# Tuning a minibinder against a DUF2147 domain

The starting design is a 75-residue minibinder that lays two helices and a tail loop against its target, a DUF2147 domain-containing protein from Phyllobacteriaceae.

Target sequence: MFLLATSADAAPADAIATTWLTHDGQGVVEFAPCGNRLCGHIVWLKTPIDDNGAPLTDRNNPNPKLRQRPICGLSVITGLAQDGSGGWDDGQIYDPKEGSAYDVALSLTGPDKLIVTGYLGVKALGQQFTWRRHQLPADQRCDTVTKAQQP

Starting binder: SLEEMEEILNAMVQEAKSMIKEIPRELASGKKSEKEAEELAKKAAKLMFILMQLKEILEEVREKKDASQGLKPYQ

A model of the two together, with the target as the first chain:
Amino acid sequence: MFLLATSADAAPADAIATTWLTHDGQGVVEFAPCGNRLCGHIVWLKTPIDDNGAPLTDRNNPNPKLRQRPICGLSVITGLAQDGSGGWDDGQIYDPKEGSAYDVALSLTGPDKLIVTGYLGVKALGQQFTWRRHQLPADQRCDTVTKAQQP
Amino acid sequence: SLEEMEEILNAMVQEAKSMIKEIPRELASGKKSEKEAEELAKKAAKLMFILMQLKEILEEVREKKDASQGLKPYQ
Repeated sequence: MFLLATSADAAPADAIATTWLTHDGQGVVEFAPCGNRLCGHIVWLKTPIDDNGAPLTDRNNPNPKLRQRPICGLSVITGLAQDGSGGWDDGQIYDPKEGSAYDVALSLTGPDKLIVTGYLGVKALGQQFTWRRHQLPADQRCDTVTKAQQP
Repeated sequence: SLEEMEEILNAMVQEAKSMIKEIPRELASGKKSEKEAEELAKKAAKLMFILMQLKEILEEVREKKDASQGLKPYQ
């Protein structure tokens, strides 16, 4: 009996499906499989509340109906597909500070170094960011209540 | 108003992004003219510069709007 998860594609998805500190240190993103794709959501924010003591919201979203949703727990990366070379591509990344989405690709270039490329149609003209694998204690997660029921 | 300025800038940013995304499709259409490809590359560079300027202005408008409402963005 062959072990399905360890024999076929374990290295690319398993290697990324952990928690990563963004390049500017402002947040931690956790990746997880979403069907045959890879998705990511925010699990920690350096500054999780505004000056009024309320949780940060998606207030720069161009859709007014979405502006009240909290940034903590927000799904910000969706739709990544394997690119056949050990990386992931063809996804979308949403930047709540800007209120805008971009195409996104990921490349794991070291055990704890993830190159995130945000682009508009042409990856070669994109911008690259380095995210670092980050051990996040469970009591520091900001999404624990909403994510406690996920496998 | 700051709200009206933000709305206009958001629309300009989205239009610039849309135009930038169309350039790779035009290049991939099989056009073989070296001059046409060079003009598309120049167009992409100009659009990227404009987009960067629009995003800077939009950030300033949002900061002023937040300050007028007693809100500050996270760091």

On the binder's first helix, Lys17 hydrogen-bonds to target Ser100 and the Ala101 backbone while resting against Tyr102 and Leu120. Binder Ile20 and Lys21 also meet Leu120, and Lys21 forms a salt bridge with target Asp103. On the second helix, Lys55, Arg62 and Asp66 engage target Glu98, Asn60 and Arg59, respectively. The tail lies along the target's loops.

Nothing here is measured: the structures are computed, and each effect comes from comparing predicted interfaces. Every mutant is made from, and judged against, the best design so far, called the template. Mutations always refer to the binder.

## R25K

Does R25K compromise binding relative to the template? No, it is predicted to roughly match it. Neither arginine nor lysine makes lasting target contact from this first-helix position, and the positive charge is preserved. Binder Tyr74 picks up target Ile71, but the template stays.

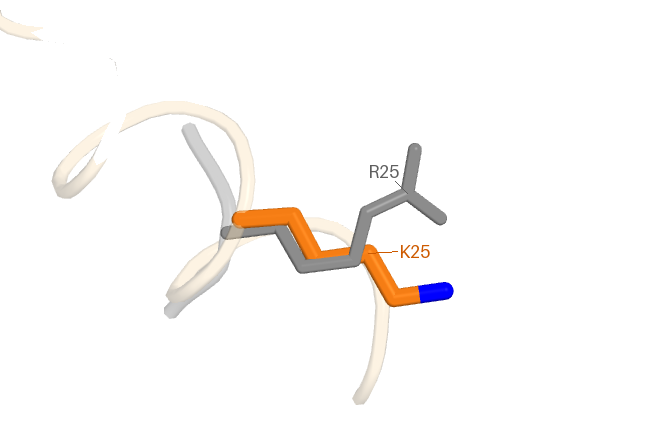
R25K, with no target residue near enough to draw; close-ups show old side chains in gray, new ones in orange and target residues in blue. Throughout, dashed lines are the polar contacts of just the one model drawn; only those that persist from model to model count as bonds in the text.

## L71I+P73Y+Y74F

Could L71I+P73Y+Y74F give the binder a tighter hold? No, the predicted hold stays similar. In the binder's tail, Leu71 lies against target Arg59, Pro73 grazes it, and Tyr74 meets Leu56 and Lys97. No replacement keeps a steady contact, which suggests that the tail contributes little in this template.

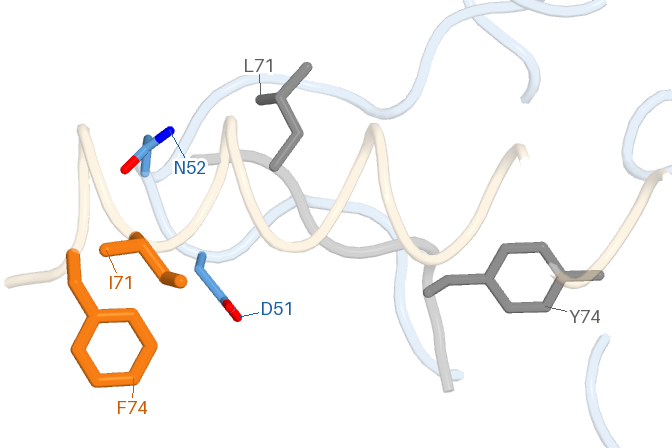
L71I and Y74F with target Asp51 and Asn52.

## Q75E

Would you expect Q75E to make a weaker binder? It is predicted to be about equivalent. The binder's last residue, Gln75, only brushes target Gln26 and Thr47, and glutamate finds no regular partner. Binder Lys72 also stops leaning on target Asp51, at little apparent cost.

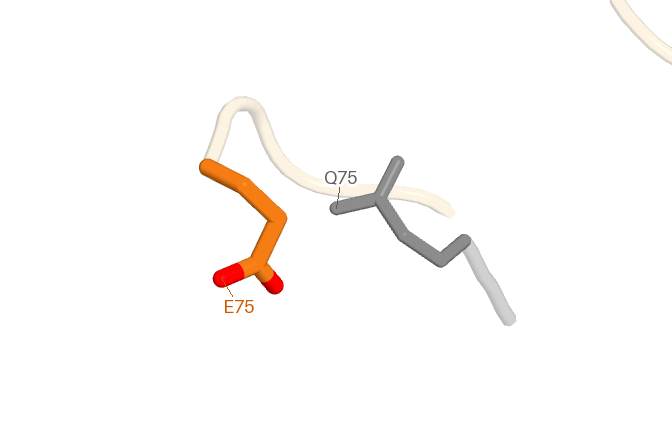
Q75E, with no target residue close enough to show.

## K17Y+M48V+Q75T

Does K17Y+M48V+Q75T compromise binding? Yes, the prediction is far worse. The mutant cannot be placed reliably on the target, so its contacts are unknown. In the template, binder Met48 skims target Leu125 and Gln75 is peripheral, while Lys17 is heavily engaged. A rigid ring may fit poorly at 17, but the mutations cannot be separated.

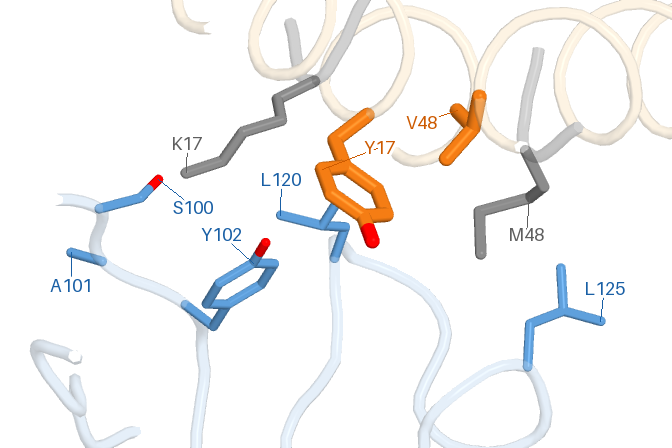
K17Y and M48V laid onto the template's pose, with target Ser100, Ala101, Tyr102, Leu120 and Leu125.

## R62T

Could R62T tighten the hold? No, the modelled hold is far looser. Binder Arg62 reaches from the second helix to lie against target Asn60 and hydrogen-bond to the backbones of Asn60 and Glu98. Threonine is probably too short to span those loops, and the mutant has no dependable pose.

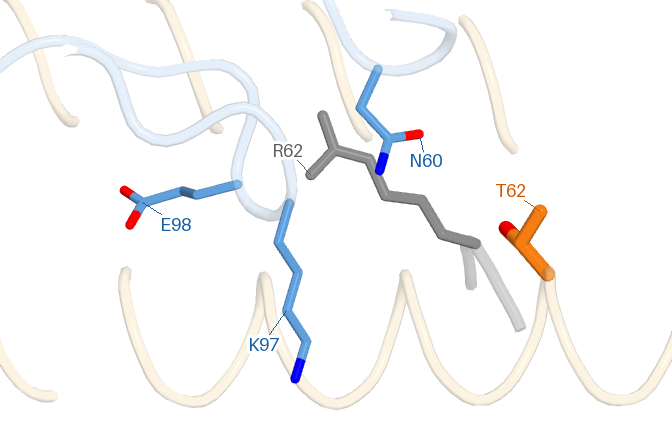
R62T laid onto the template's pose, with target Asn60, Lys97 and Glu98.

## E6D

Might E6D make this a weaker binder? Yes, much weaker in the prediction. Binder Glu6, early in the first helix, only grazes target Asn60, yet shortening it leaves the binding pose uncertain. The contacts do not explain so large a loss, though aspartate is generally less suited to helices.

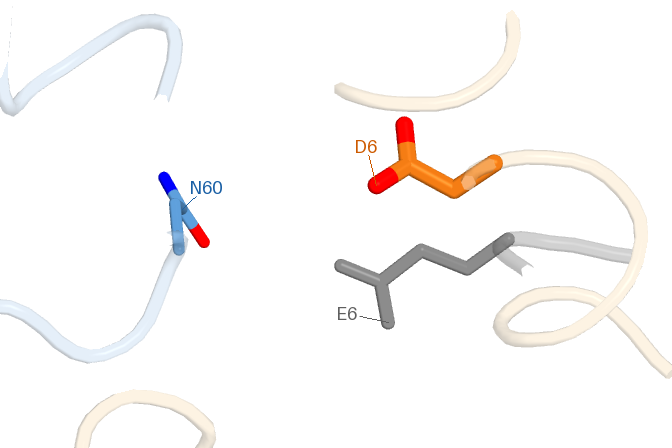
E6D laid onto the template's pose, with target Asn60.

## D66Q

Does D66Q compromise binding? Yes, predicted binding suffers. On the binder's second helix, Asp66 forms a salt bridge with target Arg59, whereas neutral glutamine makes only glancing contact. Binder Lys17 also loses its hydrogen bond to target Ser100. The likely cost is giving up a charge pair with nothing substantial in its place.

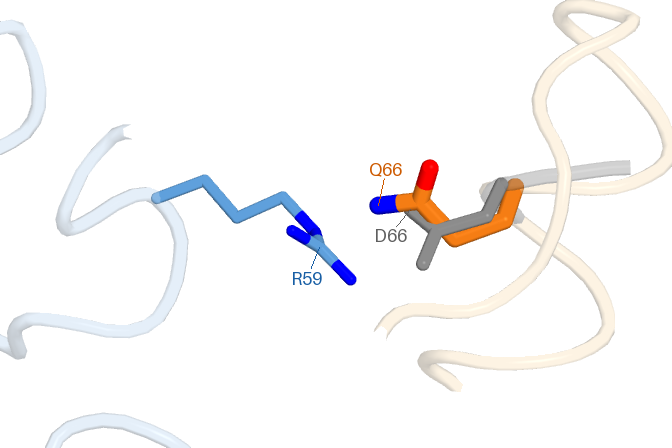
D66Q with target Arg59.

## K21M+K55H+D66E

Could K21M+K55H+D66E give a tighter hold? No, the computed hold is looser. All these binder positions form salt bridges in the template: Lys21 with target Asp103, Lys55 with Glu98 and Asp66 with Arg59. Lys55 also hydrogen-bonds to target Tyr102. Methionine is uncharged, histidine mostly so, and glutamate alters the reach. Disturbed charge pairing is plausible, but the pose is unreliable and no single mutation can be blamed.

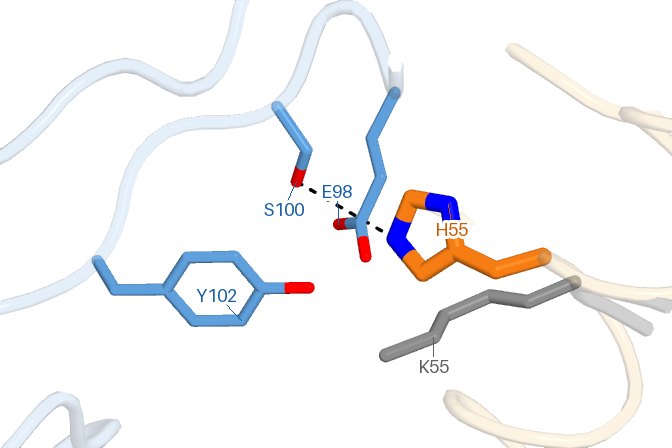
K55H with target Glu98, Ser100 and Tyr102.

## K17Y+I20F+P73E

Would K17Y+I20F+P73E weaken the binder? Yes, it is predicted to be far weaker. No trustworthy pose emerges. Binder Lys17 and Ile20 share target Leu120, and aromatic rings at both positions may crowd it. The tail's Pro73 has only slight contact with target Arg59 to lose. Tyr17 again appears in a poor mutant, though never on its own.

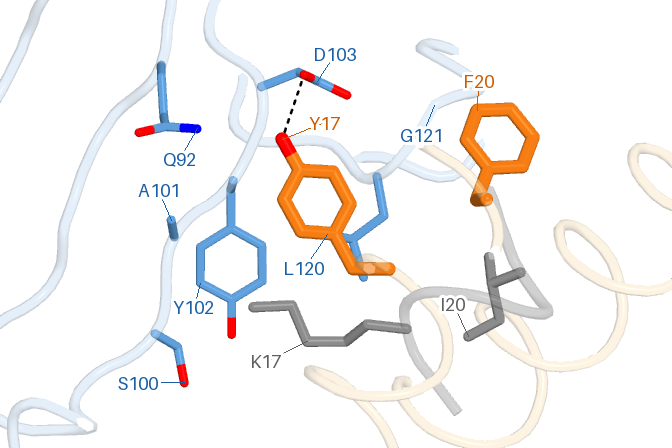
K17Y and I20F with target residues including Ser100, Tyr102 and Leu120.

## K17M

Does K17M compromise binding? No, it is a predicted improvement. Methionine gives up lysine's hydrogen bonds to target Ser100 and Ala101 but nestles against Ser100, Tyr102 and Leu120. This largely nonpolar patch seems to prefer a flexible, uncharged chain, which avoids the cost of shielding a charge from water. Binder Glu7 also gains a salt bridge with target Arg67. This mutant becomes the template.

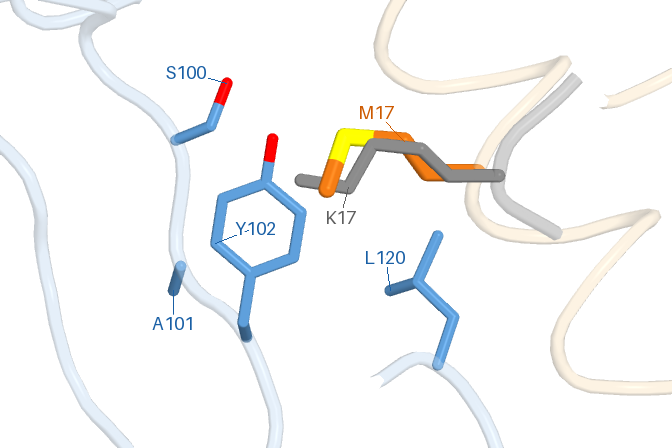
K17M with target Ser100, Ala101, Tyr102 and Leu120.

## D66Y

Could D66Y tighten the hold? Yes, the predicted hold is tighter. Aspartate's salt bridge with target Arg59 disappears, but tyrosine lies against that arginine and hydrogen-bonds to target Asn60. Aromatic rings pair well with arginine, so this broad contact may more than replace the charge pair, as glutamine's light touch apparently cannot. D66Y joins K17M in the template.

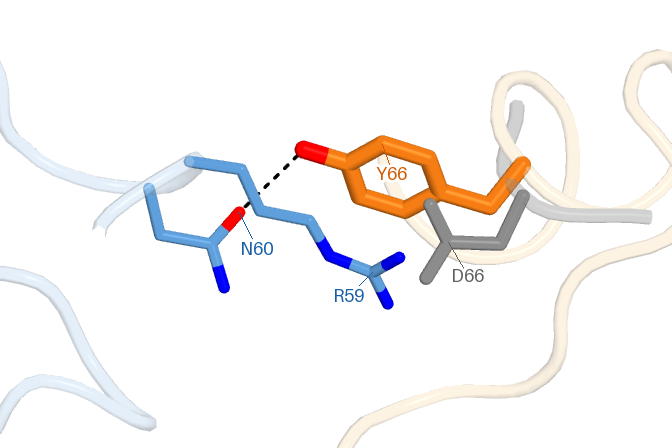
D66Y with target Arg59 and Asn60.

## K65I

Might K65I make a weaker binder? Yes, the prediction is weaker. Neither residue at this second-helix position holds steady contact with the target. Elsewhere, binder Glu7 loses its salt bridge with target Arg67 and the Lys72 backbone loses a hydrogen bond to target Asp51, while the Gln69 backbone gains one to target Asn52. The effect seems indirect, and Lys65 stays.

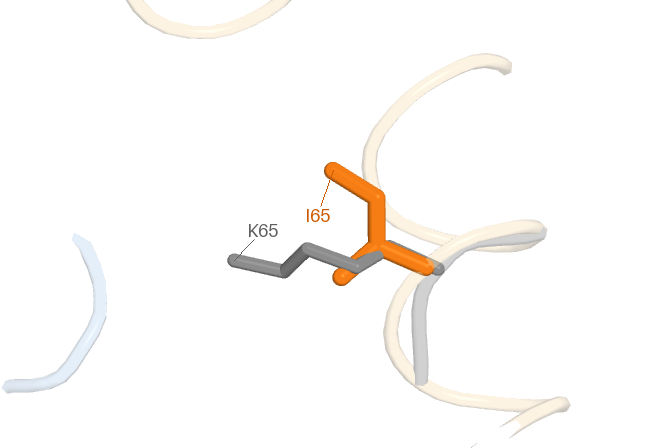
K65I, with no target residue within drawing range.

## M19K+P24A+A44L

Does M19K+P24A+A44L compromise binding? No, predicted binding improves. Binder position 19 stays off the interface. Pro24 meets target Gly121 and Val122; alanine keeps only Val122, and neighboring binder Arg25 now meets Gly121. On the second helix, Leu44 just reaches target Leu125, while Tyr66 gains a hydrogen bond to the target's Arg59 backbone. Removing proline may steady the first helix, but credit cannot be divided. All three mutations enter the template.

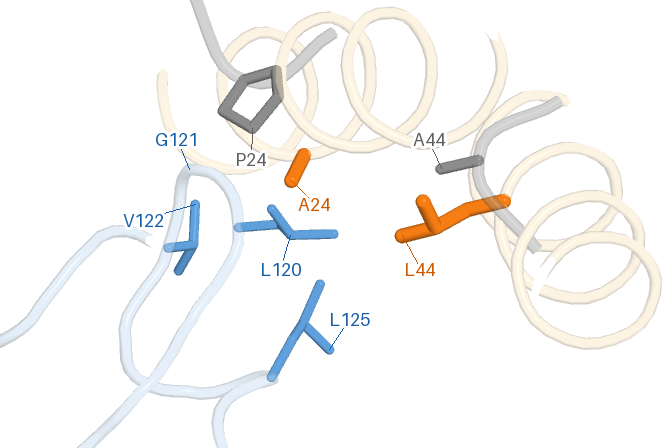
P24A and A44L with target Leu120, Gly121, Val122 and Leu125.

## Y74P

Could Y74P give a tighter hold? No, the modelled hold loosens. In this template, the tail's Tyr74 sits among target Leu56, Thr57, Arg59 and Ile71 and hydrogen-bonds to the Thr57 backbone. Proline, lacking both the aromatic ring and the hydroxyl, merely brushes target Asn60. The position seems to matter more than in the starting design, where tyrosine is less engaged and a mutant containing Phe74 keeps pace.

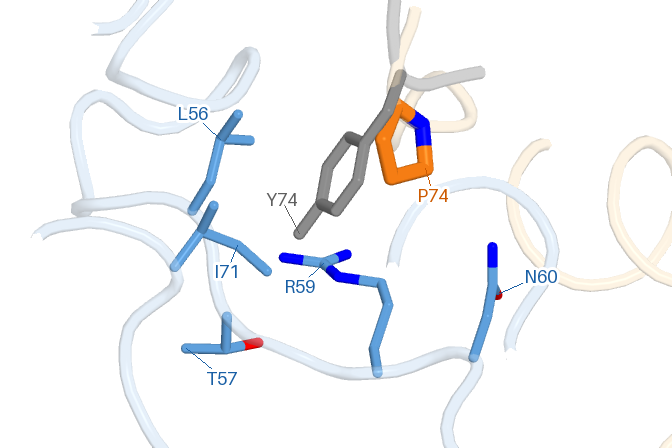
Y74P with target Leu56, Thr57, Arg59, Asn60 and Ile71.

## R25K on the updated template

Would R25K weaken the binder now that position 25 touches the target? No, it is again predicted to be about equivalent. Lysine rests against target Gly121 as arginine does, suggesting that either long chain serves. Binder Lys65 comes near the like-charged target Arg67 without evident penalty. The template keeps Arg25.

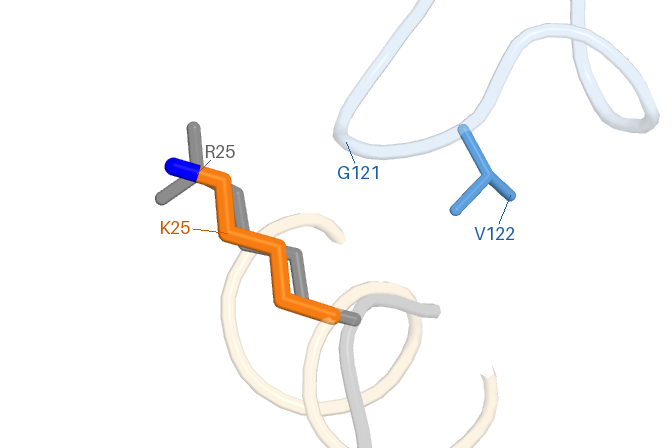
R25K with target Gly121 and Val122.

## K21R+R25K+R62S

Does K21R+R25K+R62S compromise binding? Yes, the computed binding is worse. Binder Arg21 preserves the salt bridge with target Asp103 and the contacts with Leu120 and Gly121, and Lys25 still meets Gly121. Ser62, however, only skims target Asn60, losing arginine's hydrogen bonds to Asn60 and Glu98. Binder Glu7 also parts from target Arg67, which binder Lys65 approaches. Given R62T, the short side chain at 62 is the likeliest cause, though it is not isolated here.

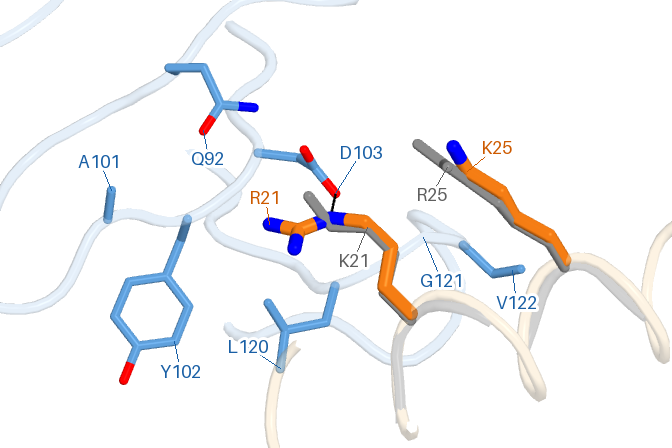
K21R and R25K with target residues including Asp103, Leu120 and Gly121.

## M52P

Could M52P tighten the hold? No, the predicted hold stays similar. Neither side chain engages the target from this second-helix position. Binder Lys21 loses its salt bridge with target Asp103, while the Gln75 backbone gains a hydrogen bond to target Lys97. Proline usually disrupts helices, so this result should not be read as evidence of stable folding. Met52 stays.

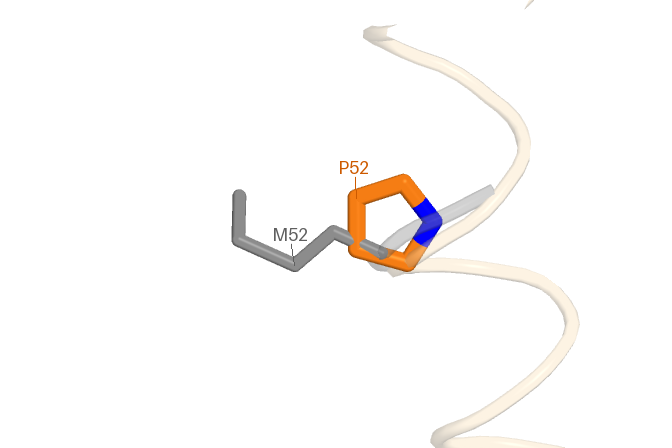
M52P, with no target residue near enough to show.

## I23V

Might I23V make a weaker binder? No, the prediction is about the same. Isoleucine and valine are both branched and nonpolar, and neither makes regular target contact from this first-helix position. The template is unchanged.

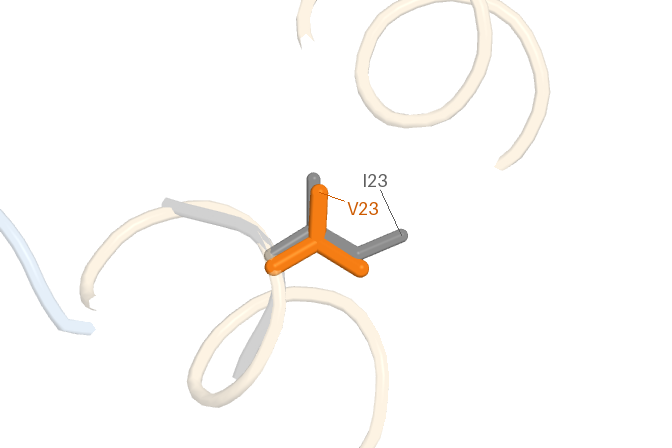
I23V, with no target residue close enough to draw.

## The resulting design

The best design carries K17M+M19K+P24A+A44L+D66Y. It is predicted to bind far better than the starting design, with a confidently modelled interface.

Final binder: SLEEMEEILNAMVQEAMSKIKEIARELASGKKSEKEAEELAKKLAKLMFILMQLKEILEEVREKKYASQGLKPYQ

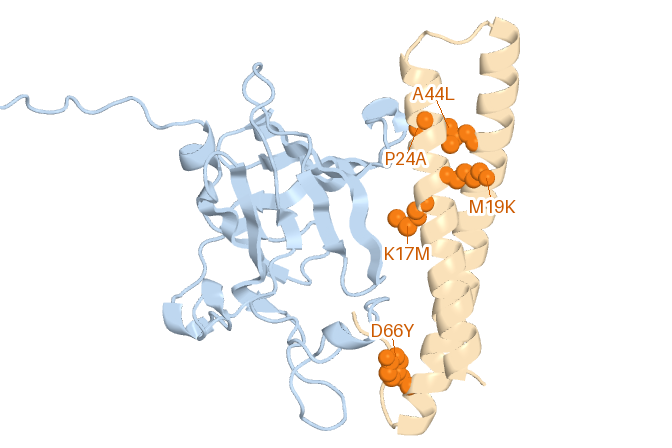
The whole final complex, with the target pale blue, the binder pale orange and the changed side chains as orange spheres.

## What this target wants from a binder

Along the binder's first helix, the predictions favor nonpolar contact with the target's Tyr102 and Leu120 patch: flexible methionine at 17, with Ile20 beside it. Lysine or arginine at 21 can pair with target Asp103, although one mutant loses that bridge without clear cost. Ala24 meets target Val122, and Glu7 pairs with target Arg67.

On the second helix, they favor long, hydrogen-bonding arginine at 62 for target Asn60 and Glu98, and tyrosine at 66 against Arg59. Lys55 bridges to target Glu98 and hydrogen-bonds to Tyr102, though it is never tested alone. In the tail, Tyr74 is worth keeping once it is seated among target Leu56, Thr57, Arg59 and Ile71.

The predictions argue against short side chains at 62, glutamine at 66 and proline at 74, and less certainly against aromatic rings at 17 and 20. Conservative mutations at 23 and 25 are tolerated, but E6D and K65I warn that positions with little or no target contact can still affect predicted binding.